# Reading a nanobody interface, swap by swap

The target is a TIGR03667 family PPOX class F420-dependent oxidoreductase from Agromyces, possibly one domain of it.

Target sequence: MTDELRLSDRVRERLAREETIWLTTVNRHGTPVPTPVWFVWSDGELMLLSKPDTPKLANLARNPRTALHFNTDAEGDDVAVFTGSARIGEIGDAPEWTAYAVKYAAAIVRIGYTAERYIAEYSVPVRVEVERVRAW

Starting nanobody, numbered sequentially along the chain: QVQLQESGGGLVQAGGSLRLSCKASGIILSRATTTWYRQAPGKERELVALITSGGNTGTVDSVKGRFTISRDNVQNTVYLEMNNLKPEDTAVYYCNAFLLKPKEEYWGQGTQVTVSS

Predicted complex (target, then binder):
């Protein structure tokens, strides 16, 4: 029997529309290190793009356990926290890239890139299979 | 010498259709990602649709369901089929071709699309 994540409508909306999520990885000294990332969500999996040779990639290669969370509202409500395992891949002809380029089309142009120049620099996909969601 | 030539633009009434072509020479589009961008006067250039070397496609929400990108590998041409056109689709449409290895990017000269009400 395959367990499936139960996501509320609010969490599904945030995964589809929110631009930034915090990715927490663990460094070589055991310290959790959060960093903000862009991402796309599909089928229980989150994909983000990283530049090569970054600390988050080194951390995930050493320890694939990770957590992600959205900002709360000002009162500390509207919480969404995700835990799971990451895998580092290679950018190929992956359908997630087209979803990413579409989701961030305006943001990529705003920072002075084309989608193509962005992927050439942020060329390392990380895919997180989400195992648990905590939201309220 | 790489050249991308857009064609198929023009004046059309709202609700109408156009098919843009991006014909390439000096580069094989089945090995590239081809992207249509558009730029209206006084606005930033925006991504409209893309097709990867493997044929995966994406379109932005504002044109989803109305625009379709495709590639003809024999003719070395990428198309943008635009249906149910609206005045807000008025812009110069540019074809972009990008190879990741080696990193090469090419732009066409653009073709004007004007949608009247």
């Amino acid at each position: 029997m395959t367990d499936e994540l139960r996501l509320s409508d609010r969490v599904r909306e945030r995964l589809a529309r929110e631009e930034t999520i915090w990715l927490t990885t663990v460094n070589r000294h055991g310290t959790p290190v959060p960093t903000p990332v862009w991402f796309v969500w599909s089928d229980g999996e989150l994909m983000l793009l990283s530049k090569p040779d970054t600390p988050k990639l080194a951390n995930l290669a050493r320890n694939p356990r990770t957590a992600l969370h959205f900002n709360t509202d000002a009162e500390g409500d509207d919480v969404a926290v995700f835990t799971g395992s990451a895998r580092i891949g290679e950018i190929g002809d992956a359908p997630e890239w087209t979803a990413y380029a579409v989701k961030y089309a305006a943001a990529i142009v705003r920072i002075g890139y084309t989608a193509e120049r962005y992927i050439a620099e942020y060329s390392v996909p990380v895919r997180v299979e989400v195992e648990r969601v905590r939201a309220w | 010498q790489v050249q991308l030539q857009e064609s198929g633009g023009g004046l059309v009434q709202a609700g109408g259709s156009l098919r843009l072509s991006c014909k390439a020479s000096g580069i094989i589009l089945s090995r590239a990602t081809t992207t249509w961008y558009r730029q209206a006067p006084g606005k930033e250039r925006e991504l409209v649709a893309l097709i990867t070397s493997g044929g995966n496609t994406g379109t932005v929400d504002s044109v989803k369901g109305r625009f379709t990108i495709s590639r003809d590998n024999v003719q070395n041409t990428v198309y943008l089929e635009m249906n149910n056109l609206k005045p807000e689709d008025t812009a110069v449409y540019y074809c972009n071709a990008f190879l990741l290895k080696p990193k090469e990017e090419y732009w066409g000269q653009g073709t004007q699309v004007t949608v009247s009400s």

All structures and binding effects here are model predictions, and experiments might show something different.

## CDR3 and the target helix around E116

Step 1. What follows from swapping F to R at position 98, in the binder's CDR3?

Result: Predicted binding is greatly reduced. F98 lies against the target's E116, whereas the R98 variant cannot be placed with confidence. Pairing a positive charge with E116 looks attractive, but probably does not replace a flat, nonpolar ring. The starting design remains the incumbent, the best so far.

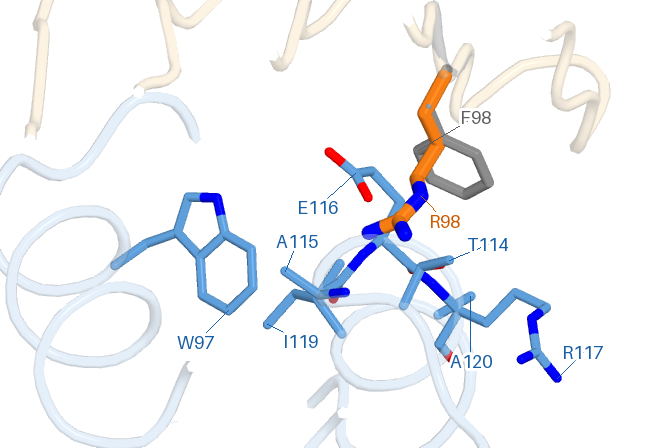
F to R at 98, overlaid on the earlier pose near target E116, with the old side chain gray, the new one orange and target residues blue. Only one of the repeated predictions is pictured each time, with dashes for its possible hydrogen bonds; the text goes by what most predictions agree on, which may be fewer bonds.

Step 2. How does the binder fare with P to T at position 102 and E to D at position 105?

Result: It is far more likely to bind, by the model, and becomes the incumbent. Position 102 has no lasting target contact before or after. The shorter D105 gives up a hydrogen bond to target T114 and stays near the like-charged E116. Elsewhere, binder N96, F98 and L100 gain contact with target E116, I119 and I91, respectively. CDR3 may be settling more snugly, though neither swap can be credited alone.

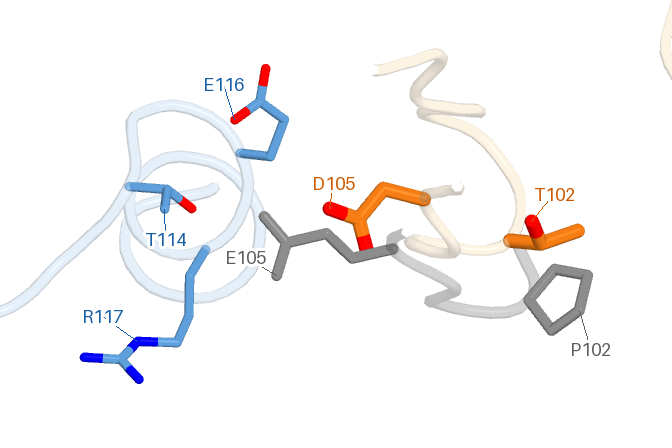
E to D at 105 and P to T at 102, with target T114, E116 and R117.

## CDR2 and CDR3 together

Step 3. What about G to F at position 58, in CDR2, with L to M at position 100, in CDR3?

Result: Predicted binding falls sharply, and the incumbent stays. Binder G58 only grazes target T98 and V102, while L100 rests against the target loop at I91 and G92. The variant has no reliable pose. A ring may be hard to fit where glycine sat, but this step cannot separate the swaps.

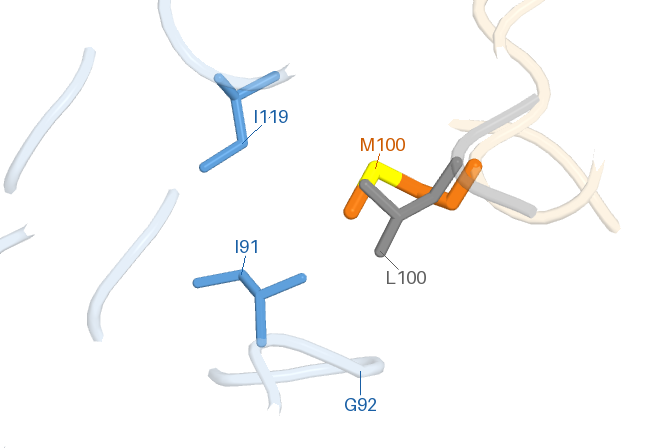
L to M at 100, overlaid on the earlier pose beside target I91, G92 and I119.

Step 4. What happens with G to Y at position 58 and F to K at position 98?

Result: The model makes binding much less likely and finds no convincing placement. Binder F98 covers target E116 and I119, and charged lysine is presumably a poor partner for the greasy I119. Tyrosine also adds bulk at 58. Both swaps are dropped.

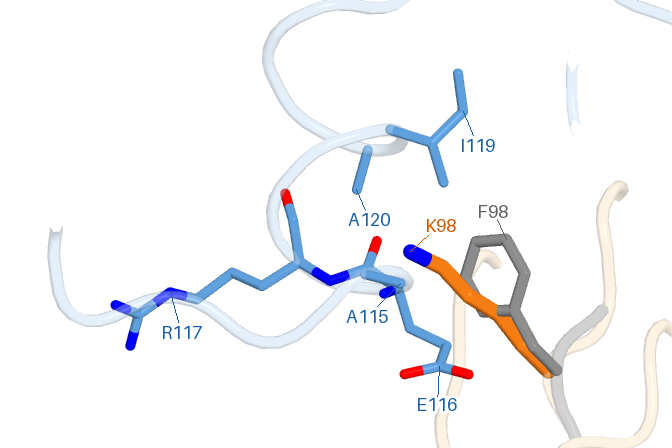
F to K at 98, overlaid on the earlier pose near target E116 and I119.

Step 5. And G to A at position 58 with F to R at position 98?

Result: Predicted binding is again greatly reduced, with no dependable pose. Arginine at 98 was damaging alone in step 1, so it could explain the loss. Little can be concluded about alanine at 58, and the incumbent holds.

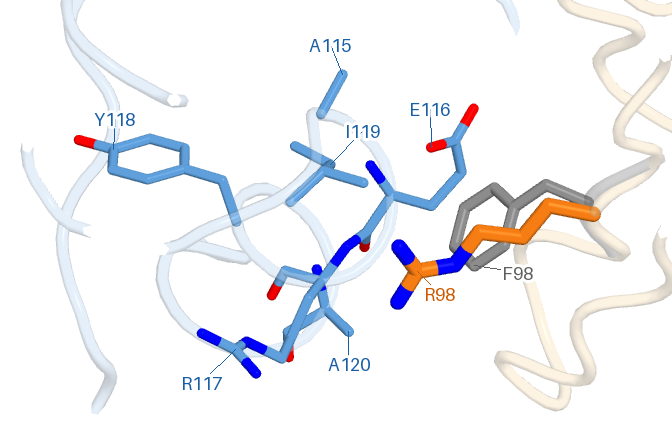
F to R at 98, overlaid on the earlier pose among target E116, R117 and I119.

Step 6. What comes of S to T at position 53, in CDR2, and K to R at position 103, in CDR3?

Result: This pair is far less likely to bind, by the model, and is set aside. Binder S53 brushes target D93, while K103 lies against target A120 and hydrogen-bonds to its backbone. Both swaps keep the side chain's general character, yet the variant's position becomes uncertain. The contacts do not show why.

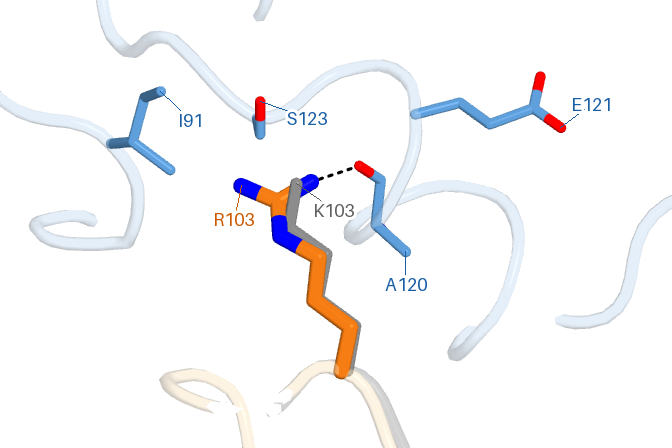
K to R at 103, near target A120, E121 and S123.

Step 7. How do S to N at position 53 and G to P at position 54 affect the binder?

Result: Predicted binding is reduced, so the incumbent stays. Both positions go from skimming target D93 to pressing against it, without gaining a hydrogen bond. Crowding a carboxylate may bring little benefit, and proline may strain a turn that glycine allows.

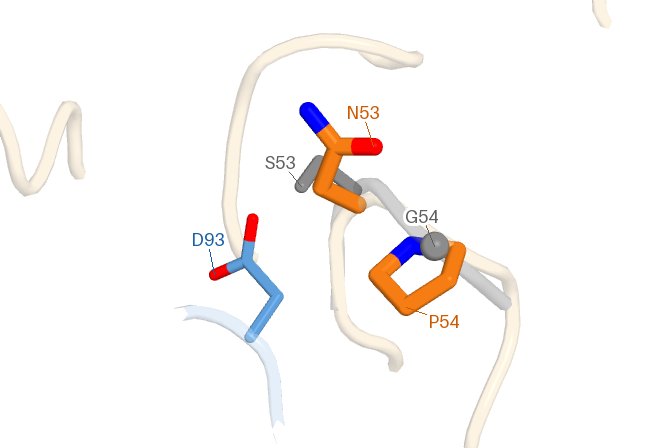
S to N at 53 and G to P at 54, beside target D93.

## Around the target's E116 and I119

Step 8. What is the effect of L to R at position 100 with K to R at position 103?

Result: Predicted binding drops steeply, and neither swap is kept. Binder R100 leaves target I91 and G92 to form a salt bridge with E116, while R103 keeps the backbone bond to A120 but no longer lies against it. Binder T35 and Y37 lose their hydrogen bonds to E116, as T33 gains one and Y37 shifts toward target T114. The salt bridge seems to cost both nonpolar contact and an established polar network.

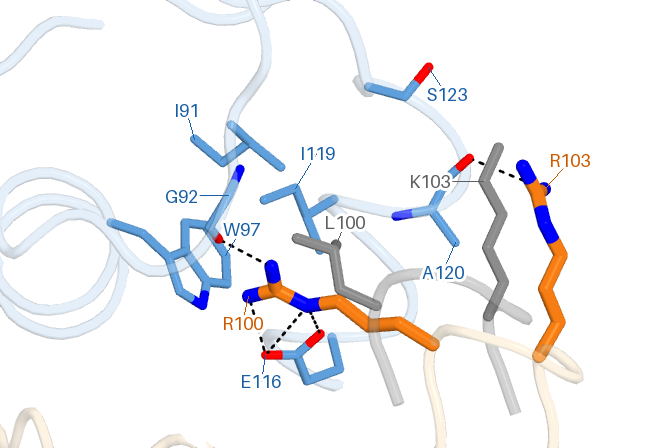
L to R at 100 and K to R at 103, with target I91, E116 and A120.

Step 9. What if K to R at position 103 accompanies D to K at position 105?

Result: Binding becomes much less likely, by the model, and the incumbent is retained. Binder D105 sits near target E116, so reversing its charge might be expected to relieve repulsion. However, the positive R117 is next door on the target. With no trustworthy pose, and R103 also present, the cause stays open.

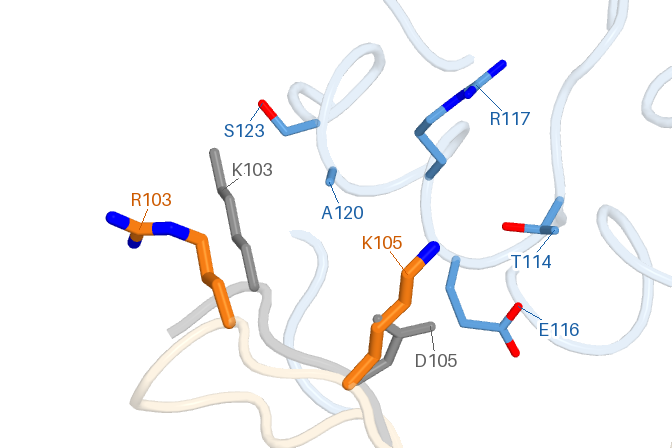
K to R at 103 and D to K at 105, overlaid on the earlier pose near target E116, R117 and A120.

Step 10. How does T to M at position 35, in CDR1, turn out?

Result: This swap alone greatly reduces predicted binding and is discarded. Binder T35 hydrogen-bonds to target E116, whereas methionine has no hydroxyl and only grazes A115 and E116. Binder Y37 and N96 also stop nestling against E116, despite a new contact between binder L47 and target A105. A small hydrogen-bond donor appears to suit this spot.

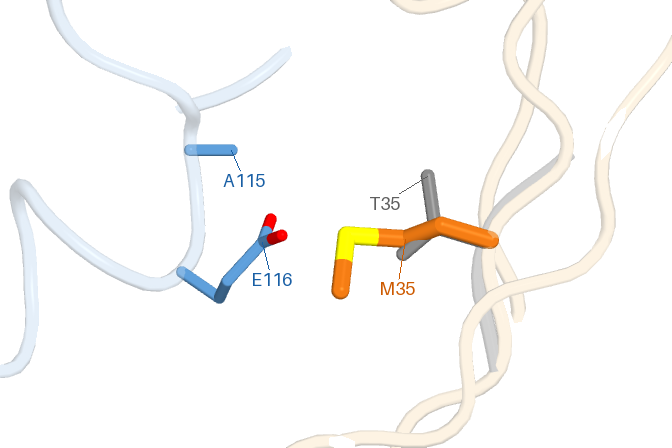
T to M at 35, beside target A115 and E116.

Step 11. What does L to M at position 100 do on its own?

Result: Predicted binding is improved, and this variant becomes the incumbent. Binder M100 keeps leucine's contact with target I91 and trades G92 for I119. The longer, flexible side chain plausibly spans these isoleucines better. In hindsight, F58 is the likelier cause of the loss in step 3.

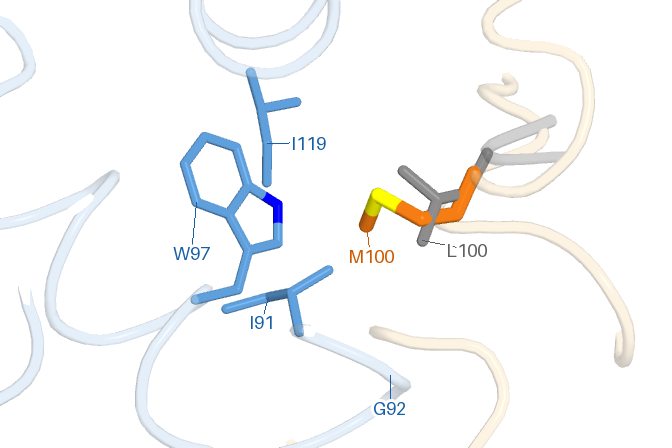
L to M at 100, among target I91, G92, W97 and I119.

## From the target's D93 and T98 across to E116

Step 12. What follows from L to F at position 50 and T to S at position 52, both in CDR2?

Result: The variant is far less likely to bind, by the model, and has no settled pose. Binder L50 leans on target T98 in a helix, while T52 lightly meets D93, W97 and T98. Extra bulk at 50 or the missing methyl at 52 could upset that fit. The incumbent stays.

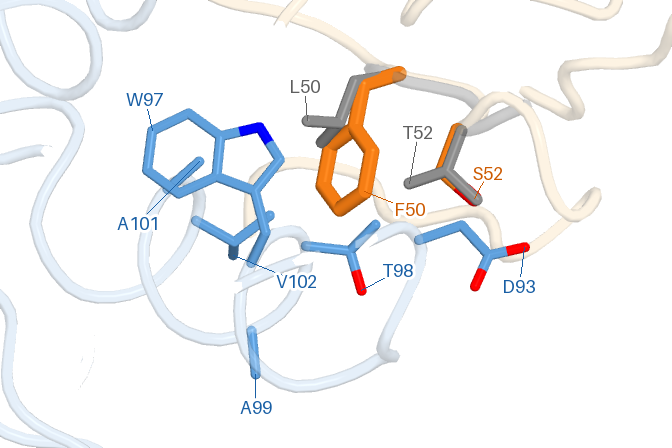
L to F at 50 and T to S at 52, overlaid on the earlier pose near target D93, W97 and T98.

Step 13. How about N to L at position 56, in CDR2, with F to L at position 98?

Result: A large fall in predicted binding rules this pair out. Binder L56 still meets target P95 but loses asparagine's contact and hydrogen bond with target T98. Binder L98 touches E116 but no longer reaches I119. Either loss could matter.

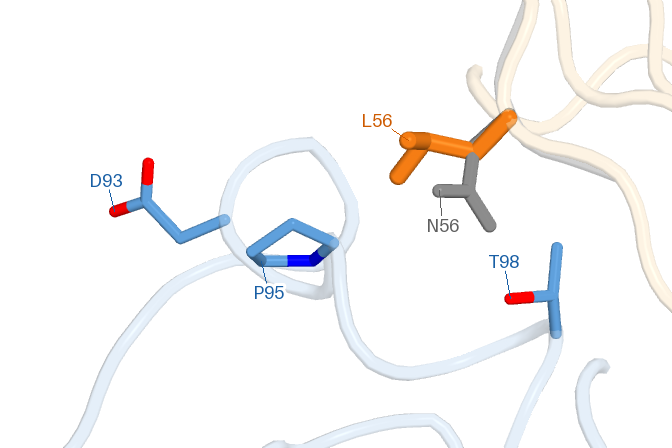
N to L at 56, with target D93, P95 and T98.

Step 14. What happens with T to P at position 35 and F to Y at position 98?

Result: Predicted binding is much reduced, with no credible pose, and the incumbent stands. Proline cannot supply binder T35's hydrogen bond to target E116 and may distort the strand. Tyrosine adds a polar group to the ring facing target I119. Their effects cannot be separated here.

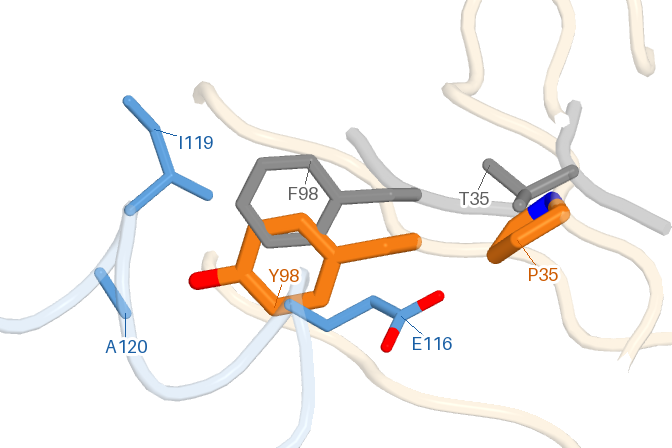
F to Y at 98 and T to P at 35, with target E116, I119 and A120.

Step 15. And T to V at position 59, in CDR2, with D to R at position 105?

Result: The model rates binding far less likely and cannot place the variant reliably. Binder T59 has only a glancing contact with target V102, while D105 lies against E116. As in step 9, a positive residue at 105 accompanies a loss, perhaps because of target R117, though again it is not the only swap. Neither is carried forward.

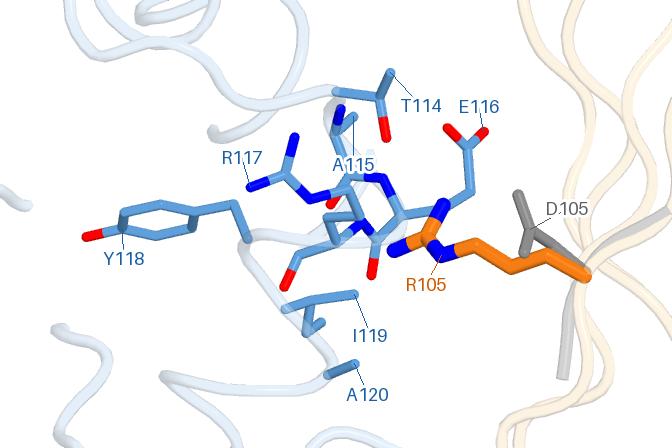
D to R at 105, overlaid on the earlier pose near target T114, E116 and R117.

Step 16. What comes of S to T at position 53 with M to F at position 100?

Result: The pair is more likely to bind, by the model, and becomes the incumbent. Where serine only brushed target D93, binder T53 sits against it and hydrogen-bonds through both side chain and backbone. F100 retains target I91 and I119 and adds G92, D93 and W97, although binder N56 loses its close fit against target T98. The broad ring and the new bonds may both help, and neither swap is isolated. T53's presence here also points suspicion at R103 in step 6.

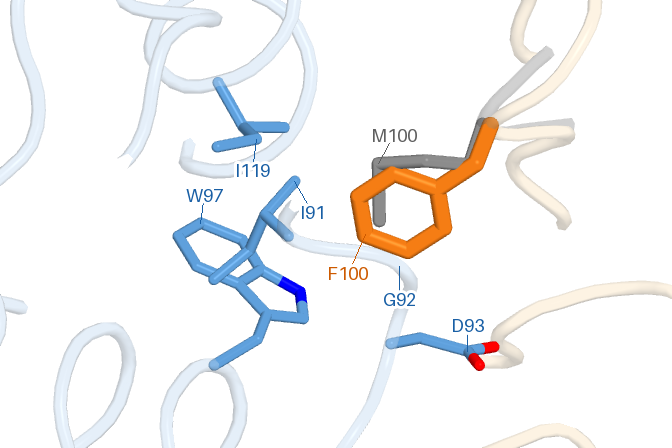
M to F at 100, among target I91, G92, D93, W97 and I119.

## The helix ends and the surface between them

Step 17. How does the binder fare with N to V at position 56 and K to Y at position 103?

Result: Predicted binding is greatly reduced, so the incumbent remains. Binder V56 touches target T98 but lacks asparagine's hydrogen bond to it and its contact with P95. Y103 stays against target A120 but loses the hydrogen bonds that K103 now makes to R117 and S123. Both positions give up polar links, which probably accounts for the decline.

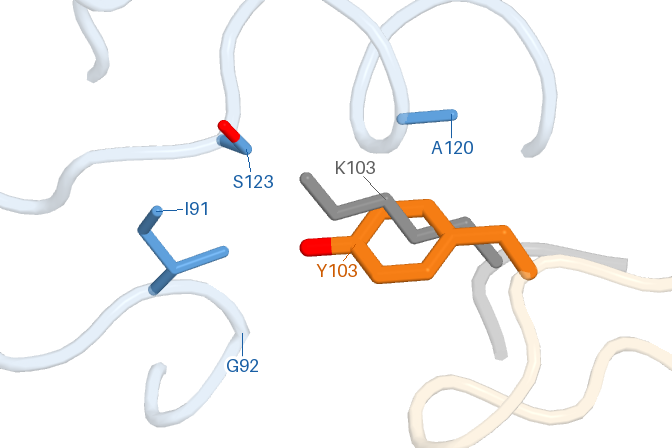
K to Y at 103, near target I91, A120 and S123.

Step 18. What does F to Y at position 98 do by itself?

Result: By the model, it makes binding far less likely, and it is not kept. Binder Y98 preserves the contacts with target E116 and I119 and even adds A120, so the contacts do not explain the loss. One possibility is that its hydroxyl is buried without a good partner.

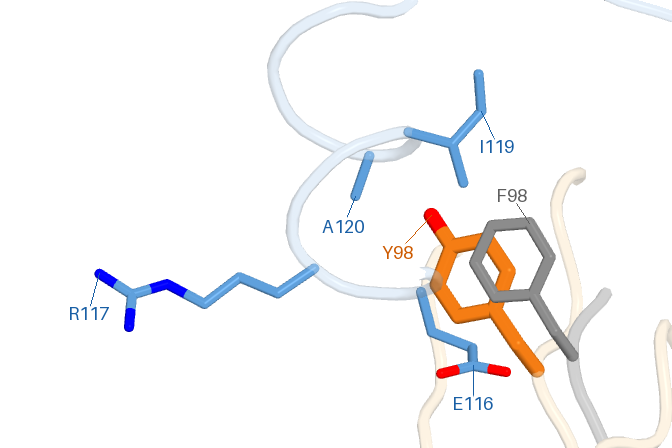
F to Y at 98, with target E116, R117, I119 and A120.

## What this target wants from a binder

The best design is the incumbent from step 16. It differs from the start by S to T at 53, L to F at 100, P to T at 102 and E to D at 105. Its predicted binding is greatly improved, and its interface is modelled with confidence.

Final nanobody: QVQLQESGGGLVQAGGSLRLSCKASGIILSRATTTWYRQAPGKERELVALITTGGNTGTVDSVKGRFTISRDNVQNTVYLEMNNLKPEDTAVYYCNAFLFKTKEDYWGQGTQVTVSS

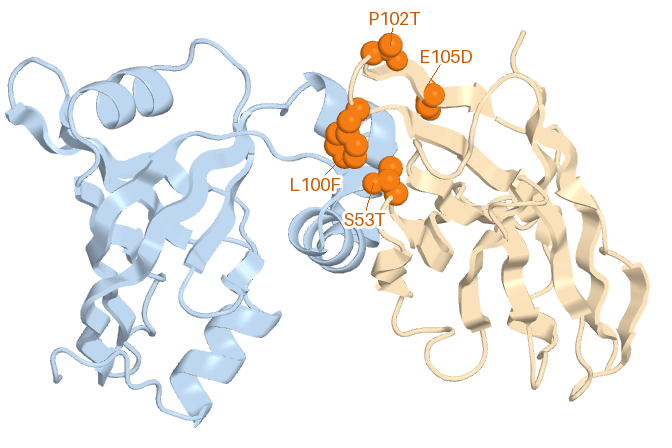
The whole final complex, with the target pale blue, the binder pale orange and side chains that differ from the start as orange spheres.

The predictions favor a nonpolar center in CDR3. Phenylalanine suits binder position 98, against target E116 and I119, and even tyrosine is a poor substitute. Position 100 favors a large hydrophobic side chain, methionine or phenylalanine, that reaches both target I91 and I119.

Around that center, they favor well-placed hydrogen bonds. Binder T35 and framework Y37 hold target E116, T33 and T53 engage target D93, and N56 bonds to target T98, beside the nonpolar L50. K103 lies along target A120 and bonds to R117 and S123. D105 forms a salt bridge with R117 in the final model, despite being close to E116.

The clearest things to avoid, by the model, are replacing F98 and losing the small polar side chain at 35. Positive residues at 98, 100 or 105 always accompany reduced predicted binding, even with the acidic E116 nearby. Large rings at 50 or 58, proline at 54 and replacements for N56 or K103 also look unfavorable, though that evidence comes only from paired swaps.